Interviewer: What is the target?

Designer: It is an ArsR-type helix-turn-helix domain protein from Microbacterium sp. TPD7012, possibly just one domain of it. Every structure and effect discussed here comes from computation, not from experiment.

Interviewer: The target's sequence is: MTTTRDQGPESSQLAVYFEPRVSSPTMSKHAVSQPNEDRGREGKLQLELSEIVQTLGIPLLRLRILMAVRNAPYSTGTELMRHVECCRSALHNHLRILEAGGFVVHDVRHVDWSDKPVRVYAAISERCEDAAWALFDAVAGE

The starting binder, a nanobody numbered sequentially along its chain, is: EVQLVESGGGLVQAGGSLRLSCVASGIDIEEDLLAWYRQPPGNERDWVATILEDKIFYADSVKGRFTVSRDNAKNTLYLQMNSLEPEDTATYYCWDDDNDIWGQGTLVTVSS

Co-folded model of the target and the binder:
């Protein structure tokens, strides 16, 4: 669970990096499913994702870390480790690669629950969307 | 092998100065979040200072007296401690958040 105090100009600049970008309003979920099918379908999709990324040579842990950061902006490293269930060195190795690729940024903030500053992470929505479209074009495009 | 080694601790009179060093090996610390902590005798470890890139943060108890710096060419983190007080007596540790590694610590004793 991330806790941050968004105050002042630095918060505004971070908002540029940490806010979702909407490239298309029609990019939302379009599948209609029943509640019981959603649970079974979600499990099946996770198994298929694992097989797909393994076949394509994409490290599954790196993808899970990116998904965790995207779903919970301003998470700390400790929170991400807990959610993804990996060791700190593995987490930071993948985060460095994701940052180098422009998918993730970090900042250091004072938070109300700590006497010390903490490092927090966020995903760059535009970069994630661009990568998804590029991969879609490469695999299934014209 | 990743390792942090602190040095520079010792006995100093109140009002004196001391510079601690934390040499990293097996990693490049330039982009890491690094911190100094201290553990006074019989007490829990307290945060002293944090550095990440150009951002440096200090605990209120040391602001204006302590200065953190980094020499990336030597892969070394420094803590310059001035105007030392007996309450600064502690074992000082450096910590690398990215690798979750602590040094073994260096003892600083400030006598009155």
């Amino acid at each position: 669970m991330t806790t941050t105090r968004d105050q002042g100009p630095e918060s505004s600049q971070l908002a540029v990096y940490f806010e979702p970008r909407v490239s298309s309003p029609t990019m939302s979920k379009h599948a209609v499913s029943q509640p019981n099918e959603d649970r079974g379908r979600e499990g099946k999709l996770q198994l298929e994702l694992s097989e797909i990324v393994q076949t394509l040579g994409i490290p599954l842990l790196r993808l899970r870390i990116l998904m965790a950061v995207r779903n919970a902006p301003y998470s700390t490293g400790t929170e991400l480790m807990r959610h993804v269930e990996c060791c700190r060195s593995a987490l930071h190795n993948h985060l460095r690669i994701l940052e180098a690729g422009g998918f993730v940024v970090h900042d250091v903030r004072h938070v109300d629950w700590s006497d010390k500053p903490v490092r927090v992470y966020a995903a760059i929505s535009e970069r994630c969307e661009d990568a998804a479209w590029a991969l879609f074009d490469a695999v299934a495009g014209e | 092998e990743v390792q942090l080694v602190e040095s520079g601790g010792g006995l100093v009179q109140a009002g004196g100065s001391l510079r601690l060093s934390c040499v990293a090996s097996g990693i490049d610390i330039e982009e890491d979040l690094l911190a100094w902590y201290r553990q006074p005798p019989g007490n829990e470890r307290d945060w002293v200072a944090t550095i990440l890139e150009d951002k440096i943060f200090y605990a209120d108890s040391v602001k204006g007296r302590f200065t953190v710096s980094r020499d990336n060419a030597k892969n070394t983190l420094y803590l310059q401690m001035n105007s030392l007080e007996p309450e600064d007596t502690a074992t000082y540790y450096c910590w690398d958040d990215d690798n979750d590694i602590w040094g073994q610590g260096t003892l600083v004793t400030v006598s009155s």

Where is the site?

Designer: It spans the target's helical residues Arg88, Ser89, His92 and Arg96, strand residues His106, Val108 and Arg119, and loop residues Asp115, Lys116 and Pro117. The starting nanobody has no reliably modelled placement on the target.

Interviewer: The first step makes L33Y in the binder's CDR1 and D97E in CDR3. What happens?

Designer: Predicted affinity rises sharply, and this becomes the current lead. A defined complex appears, with Tyr33 hydrogen-bonding to the backbone of target Pro117 and resting against Arg119, while Glu97 forms a salt bridge with that arginine. A new hydroxyl and a longer acid could both help, but their shares can't be separated.

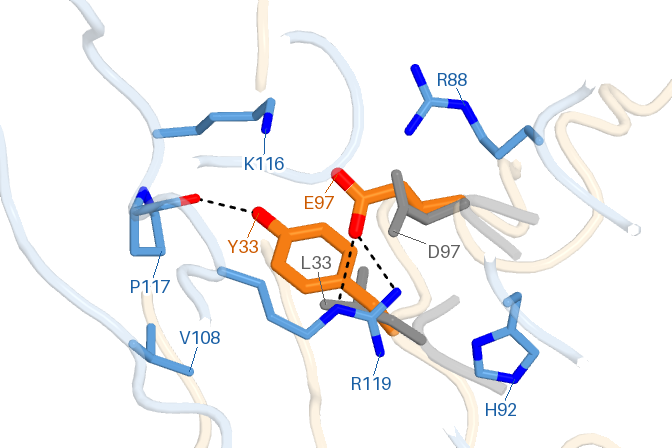
D97E and L33Y near target Lys116, Pro117 and Arg119, with old side chains gray, new ones orange and target residues blue. In every panel, a dashed line is a polar contact in that particular model; the text goes by what most predictions agree on, which may be fewer bonds.

Interviewer: What about Y33A?

Designer: Predicted affinity falls steeply, so Tyr33 stays. Alanine has neither the ring that meets target Arg119 nor the hydroxyl for Pro117, and the model no longer settles on a pose. This single edit suggests that the tyrosine is an anchor.

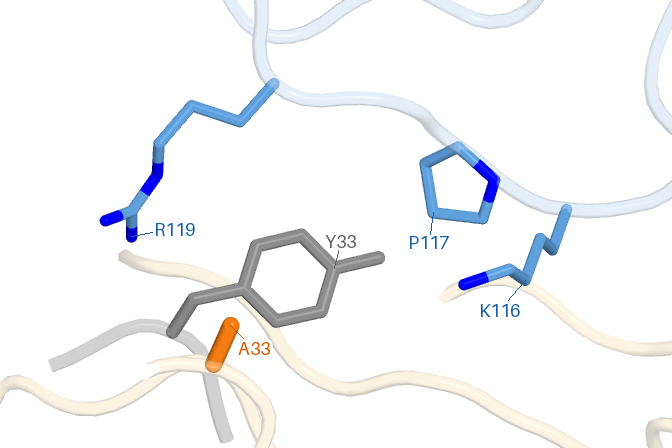
Y33A beside target Lys116, Pro117 and Arg119.

Interviewer: How do D32W in CDR1 and W95E and E97Y in CDR3 fare?

Designer: The variant is much less likely to bind, by the model, and has no dependable pose. In the current lead, Asp32 and Glu97 pair with target Arg96 and Arg119, and Trp95 lies against Lys116. Removing both salt bridges and that ring together probably costs too much.

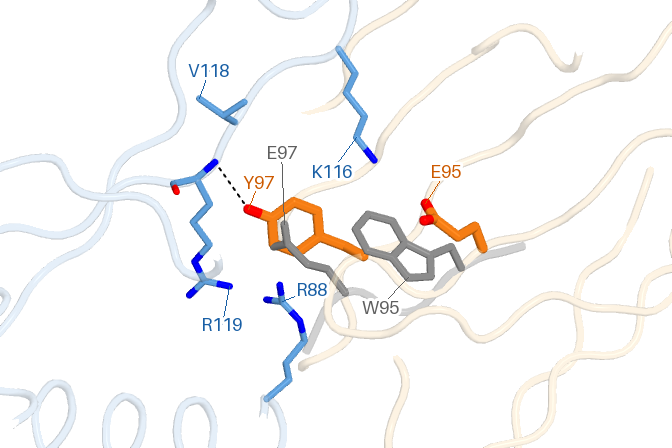
E97Y and W95E near target Arg88, Lys116 and Arg119.

Interviewer: And I56L in CDR2, with D98E and D100E in CDR3?

Designer: The predicted effect is negative. Position 56 makes no lasting contact either way. Glu100 gains a salt bridge to target Arg88, but Glu98 loses the aspartate's hydrogen bond to His92 and its bridge to Arg96. The binder shifts, bringing Leu52 onto target Val108 and taking Tyr33 and Glu97 off Arg119. The longer acids may fit less well despite their unchanged charge.

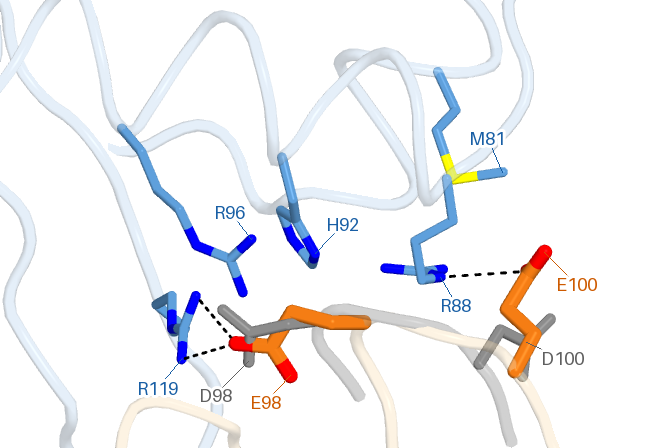
D98E and D100E among target Arg88, His92, Arg96 and Arg119.

Interviewer: What does E53D do in CDR2?

Designer: Predicted affinity increases, making this the current lead. Glu53 only grazes target His106, whereas Asp53 hydrogen-bonds to it, presumably because the shorter chain positions its carboxylate better. The binder's Leu52 also meets target Val108, and Glu97 adds a salt bridge to Lys116.

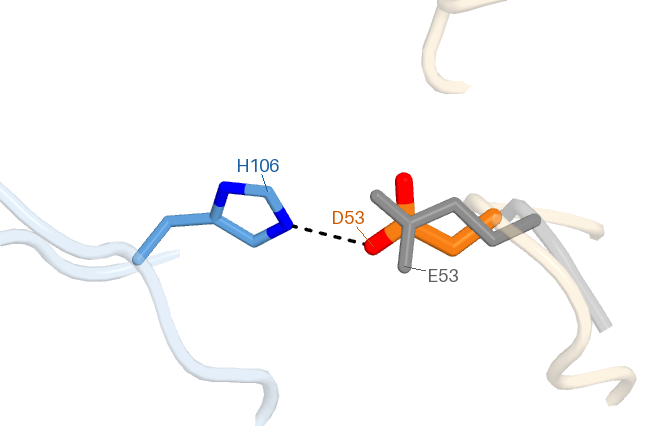
E53D beside target His106.

Interviewer: What comes of D32N in CDR1, with T50A and F57Y in CDR2?

Designer: The predicted effect is positive, and all three edits enter the current lead. Asn32 hydrogen-bonds to target Arg96 in place of the salt bridge. Ala50 touches Lys116, where threonine touches Pro117, and Tyr57 covers Val108 and Pro117 as phenylalanine does. Tyr33 gains contact with Lys116, while Leu52 leaves Val108. The fit against the target's loop may improve, but no single edit can take the credit.

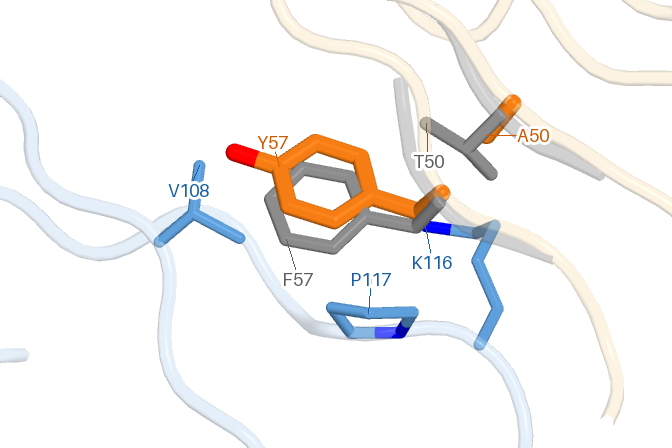
F57Y and T50A near target Val108, Lys116 and Pro117, with the old binder laid onto the new pose.

Interviewer: Suppose we make K55R and Y57F in CDR2, plus D98E?

Designer: Predicted affinity decreases greatly. Yet Arg55 finds a salt bridge to target Asp107 that lysine lacks, Phe57 keeps the tyrosine's packing, Glu98 retains both arginine bridges, and Leu52 reaches His106. The visible loss is Glu97's bridge to target Lys116, so the contacts don't readily explain so large a drop.

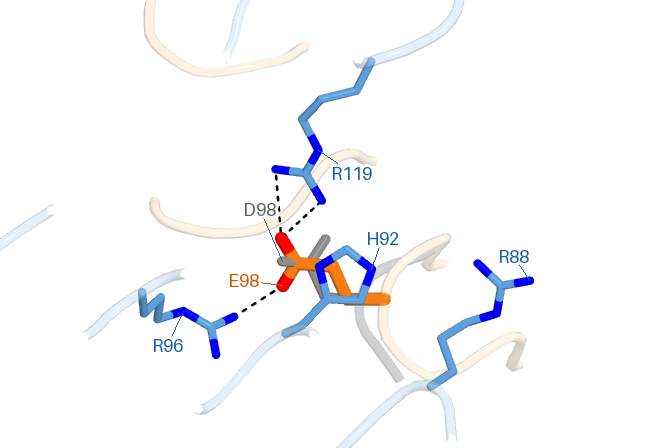
D98E near target His92, Arg96 and Arg119.

Interviewer: How about D53N with D98H?

Designer: The predicted effect is strongly negative, with no clear placement left. Asp53 is the partner of target His106, while Asp98 touches His92 and bridges Arg96 and Arg119. Both edits remove a negative charge, which plausibly matters against such a basic surface.

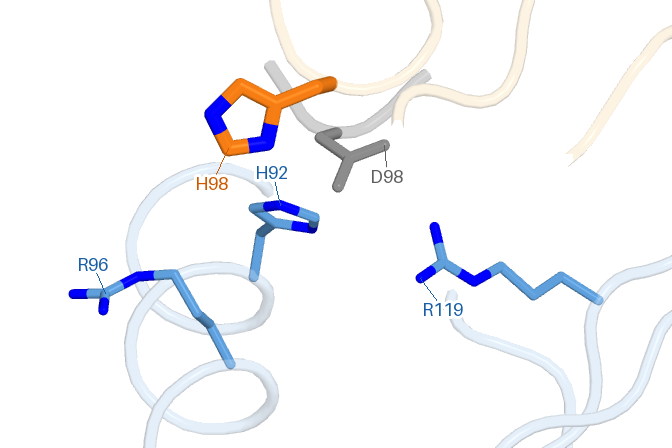
D98H near target His92, Arg96 and Arg119.

Interviewer: And D98H with Y57L and D100Y?

Designer: By the model, this is far less likely to bind, and its pose is uncertain. It gives up Asp98's salt bridges, the ring over target Val108 and Pro117, and the acid beside Arg88. Any of these could contribute.

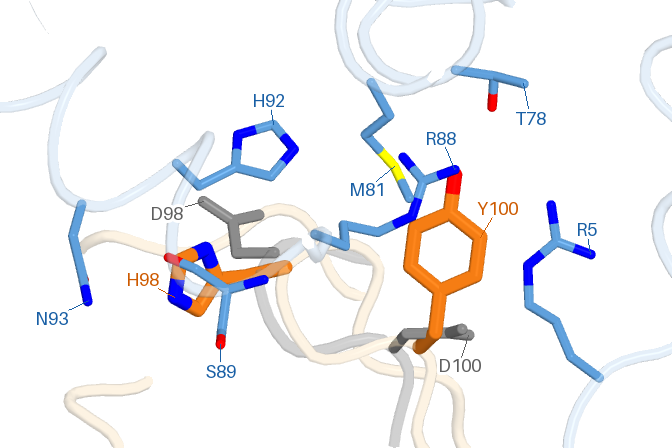
D98H and D100Y near target Arg88, Ser89 and His92, with the variant laid onto the earlier design's pose.

Interviewer: What does Y57S do alone?

Designer: Predicted affinity falls a long way. Serine still touches target Pro117 but doesn't reach Val108. Since it keeps a hydroxyl, the likely loss is the broad ring spanning both nonpolar residues.

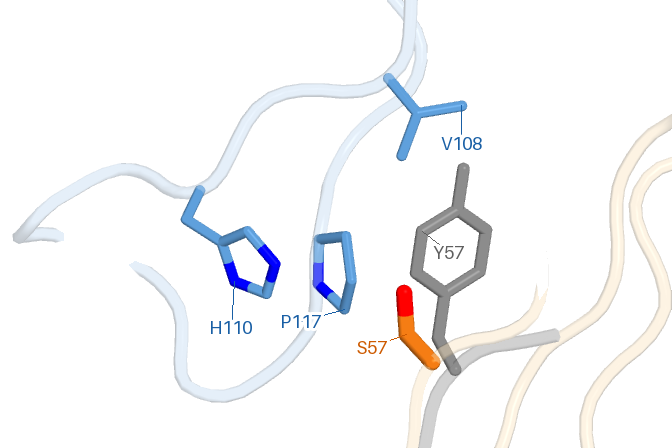
Y57S near target Val108, His110 and Pro117.

Interviewer: This step combines D53E, D98G and D100S. What is the result?

Designer: There is a large decrease in predicted affinity, and no trustworthy pose. Position 53 returns to the glutamate that hardly reaches target His106, and CDR3 sheds the acids facing Arg88, Arg96 and Arg119. Small neutral residues presumably can't replace that attraction.

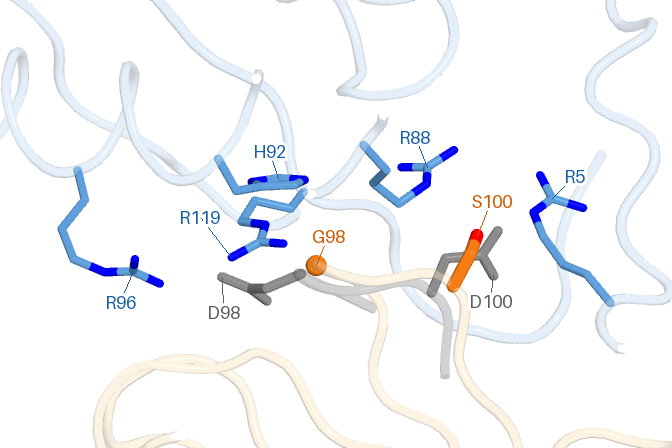
D98G and D100S near target Arg88, Arg96 and Arg119, with the variant laid onto the earlier design's pose.

Interviewer: What about N32D with L52H in CDR2?

Designer: The predicted effect is heavily negative, and the complex is no longer well defined. In the current lead, Asn32 bonds to target Arg96 and Leu52 sits against Arg119. Earlier leads accommodate Asp32, which casts suspicion on the polar histidine, though this step doesn't isolate it.

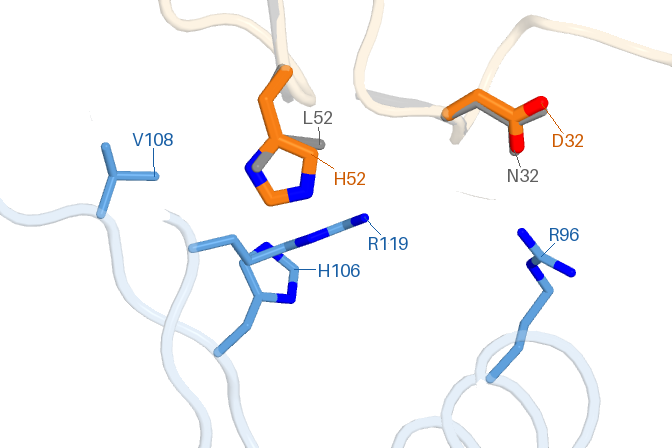
L52H and N32D near target Arg96, His106 and Arg119, with the variant laid onto the earlier design's pose.

Interviewer: And Y33R with D53F?

Designer: Predicted affinity falls drastically, and the model can't place the binder with confidence. Arginine puts positive charge where Tyr33 nestles against target Lys116 and Arg119, inviting repulsion. Phenylalanine can't reproduce Asp53's hydrogen bond to His106.

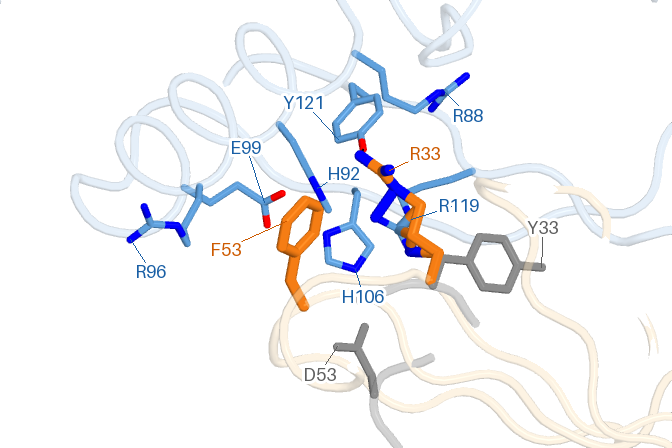
Y33R and D53F near target Arg96, His106 and Arg119.

Interviewer: How does D100L fare by itself?

Designer: The model makes it much less likely to bind. Leucine still lies against target Arg88, and Asp98 gains a backbone hydrogen bond there, but Trp95 loses Lys116 and Glu97 loses Arg119. Asp100 may therefore help align CDR3 on this positive surface, even without a salt bridge of its own.

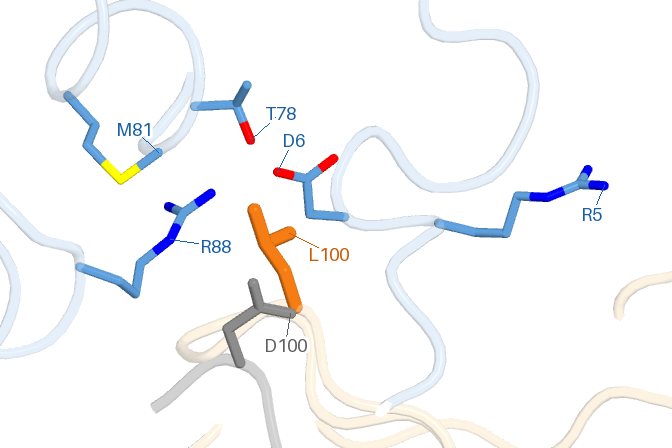
D100L near target Thr78, Met81 and Arg88.

Interviewer: What follows from N32D, E97D and D98Q?

Designer: Predicted affinity decreases sharply, with no settled pose. The edits change the partner of target Arg96 at position 32, shorten the acid bridging Lys116 and Arg119, and neutralize the one bridging Arg96 and Arg119. An extra charge in CDR1 apparently can't compensate.

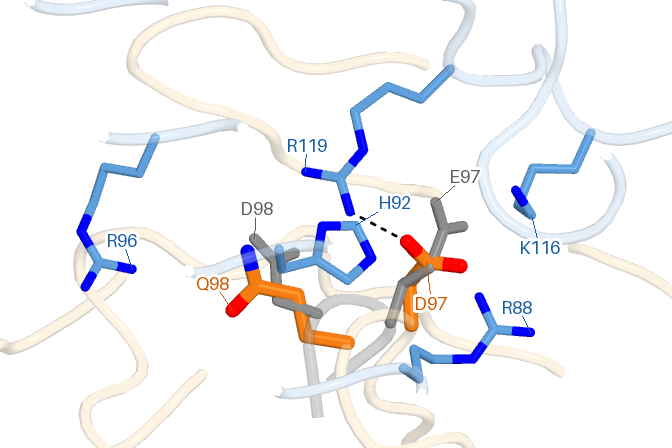
D98Q and E97D near target Arg96, Lys116 and Arg119.

Interviewer: And N32Q, W95Q and E97Y?

Designer: Predicted affinity falls. The binder shifts, with Gln32 bonding to target His92 instead of Arg96, and Tyr97 trading both salt bridges for a hydrogen bond and packing at Arg88. Gln95 and Ala50 miss Lys116, Tyr33 leaves Arg119, and Leu52 replaces Tyr57 on Val108. The new contacts seem not to repay the loosened hold on the loop and strands.

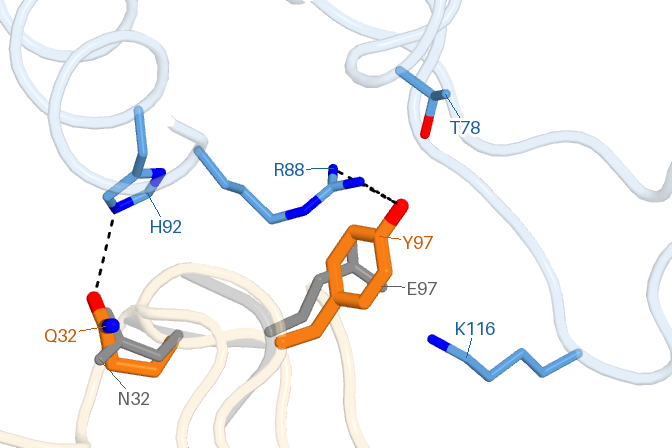
E97Y and N32Q near target Arg88, His92 and Lys116, with the old binder laid onto the new pose.

Interviewer: Which design is best overall?

Designer: The one carrying D32N, L33Y, T50A, E53D, F57Y and D97E. Its predicted affinity is far above the start's, and its interface is modelled with confidence. Its sequence is: EVQLVESGGGLVQAGGSLRLSCVASGIDIEENYLAWYRQPPGNERDWVAAILDDKIYYADSVKGRFTVSRDNAKNTLYLQMNSLEPEDTATYYCWDEDNDIWGQGTLVTVSS

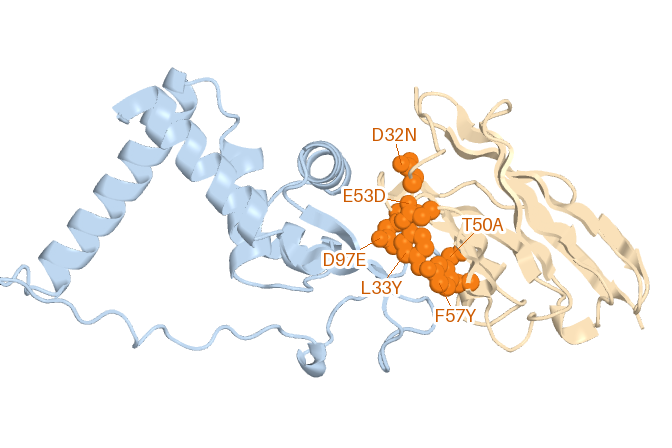
The whole final complex, with the target pale blue, the binder pale orange and side chains that differ from the start as orange spheres.

Interviewer: So what does this target want from a binder?

Designer: The predictions favor well-placed acids combined with aromatic rings. Single edits support binder Tyr33 against target Lys116, Pro117 and Arg119, a ring at position 57 over Val108 and Pro117, a short acid at 53 for His106, and Asp100 beside Arg88.

Combined edits suggest keeping Glu97 for target Lys116 and Arg119, Asp98 for Arg96 and Arg119, Trp95 and Ala50 against Lys116, Leu52 against Arg119, and Asn32 for Arg96. The binder's Glu31 also pairs with target Arg96, and its framework Trp47 covers the loop, though neither is varied.

The predictions argue against shrinking the rings at 33 and 57, stripping acids from CDR3, or assuming that aspartate and glutamate are interchangeable. They also warn against gaining a new contact at the expense of those around target Lys116 and Arg119.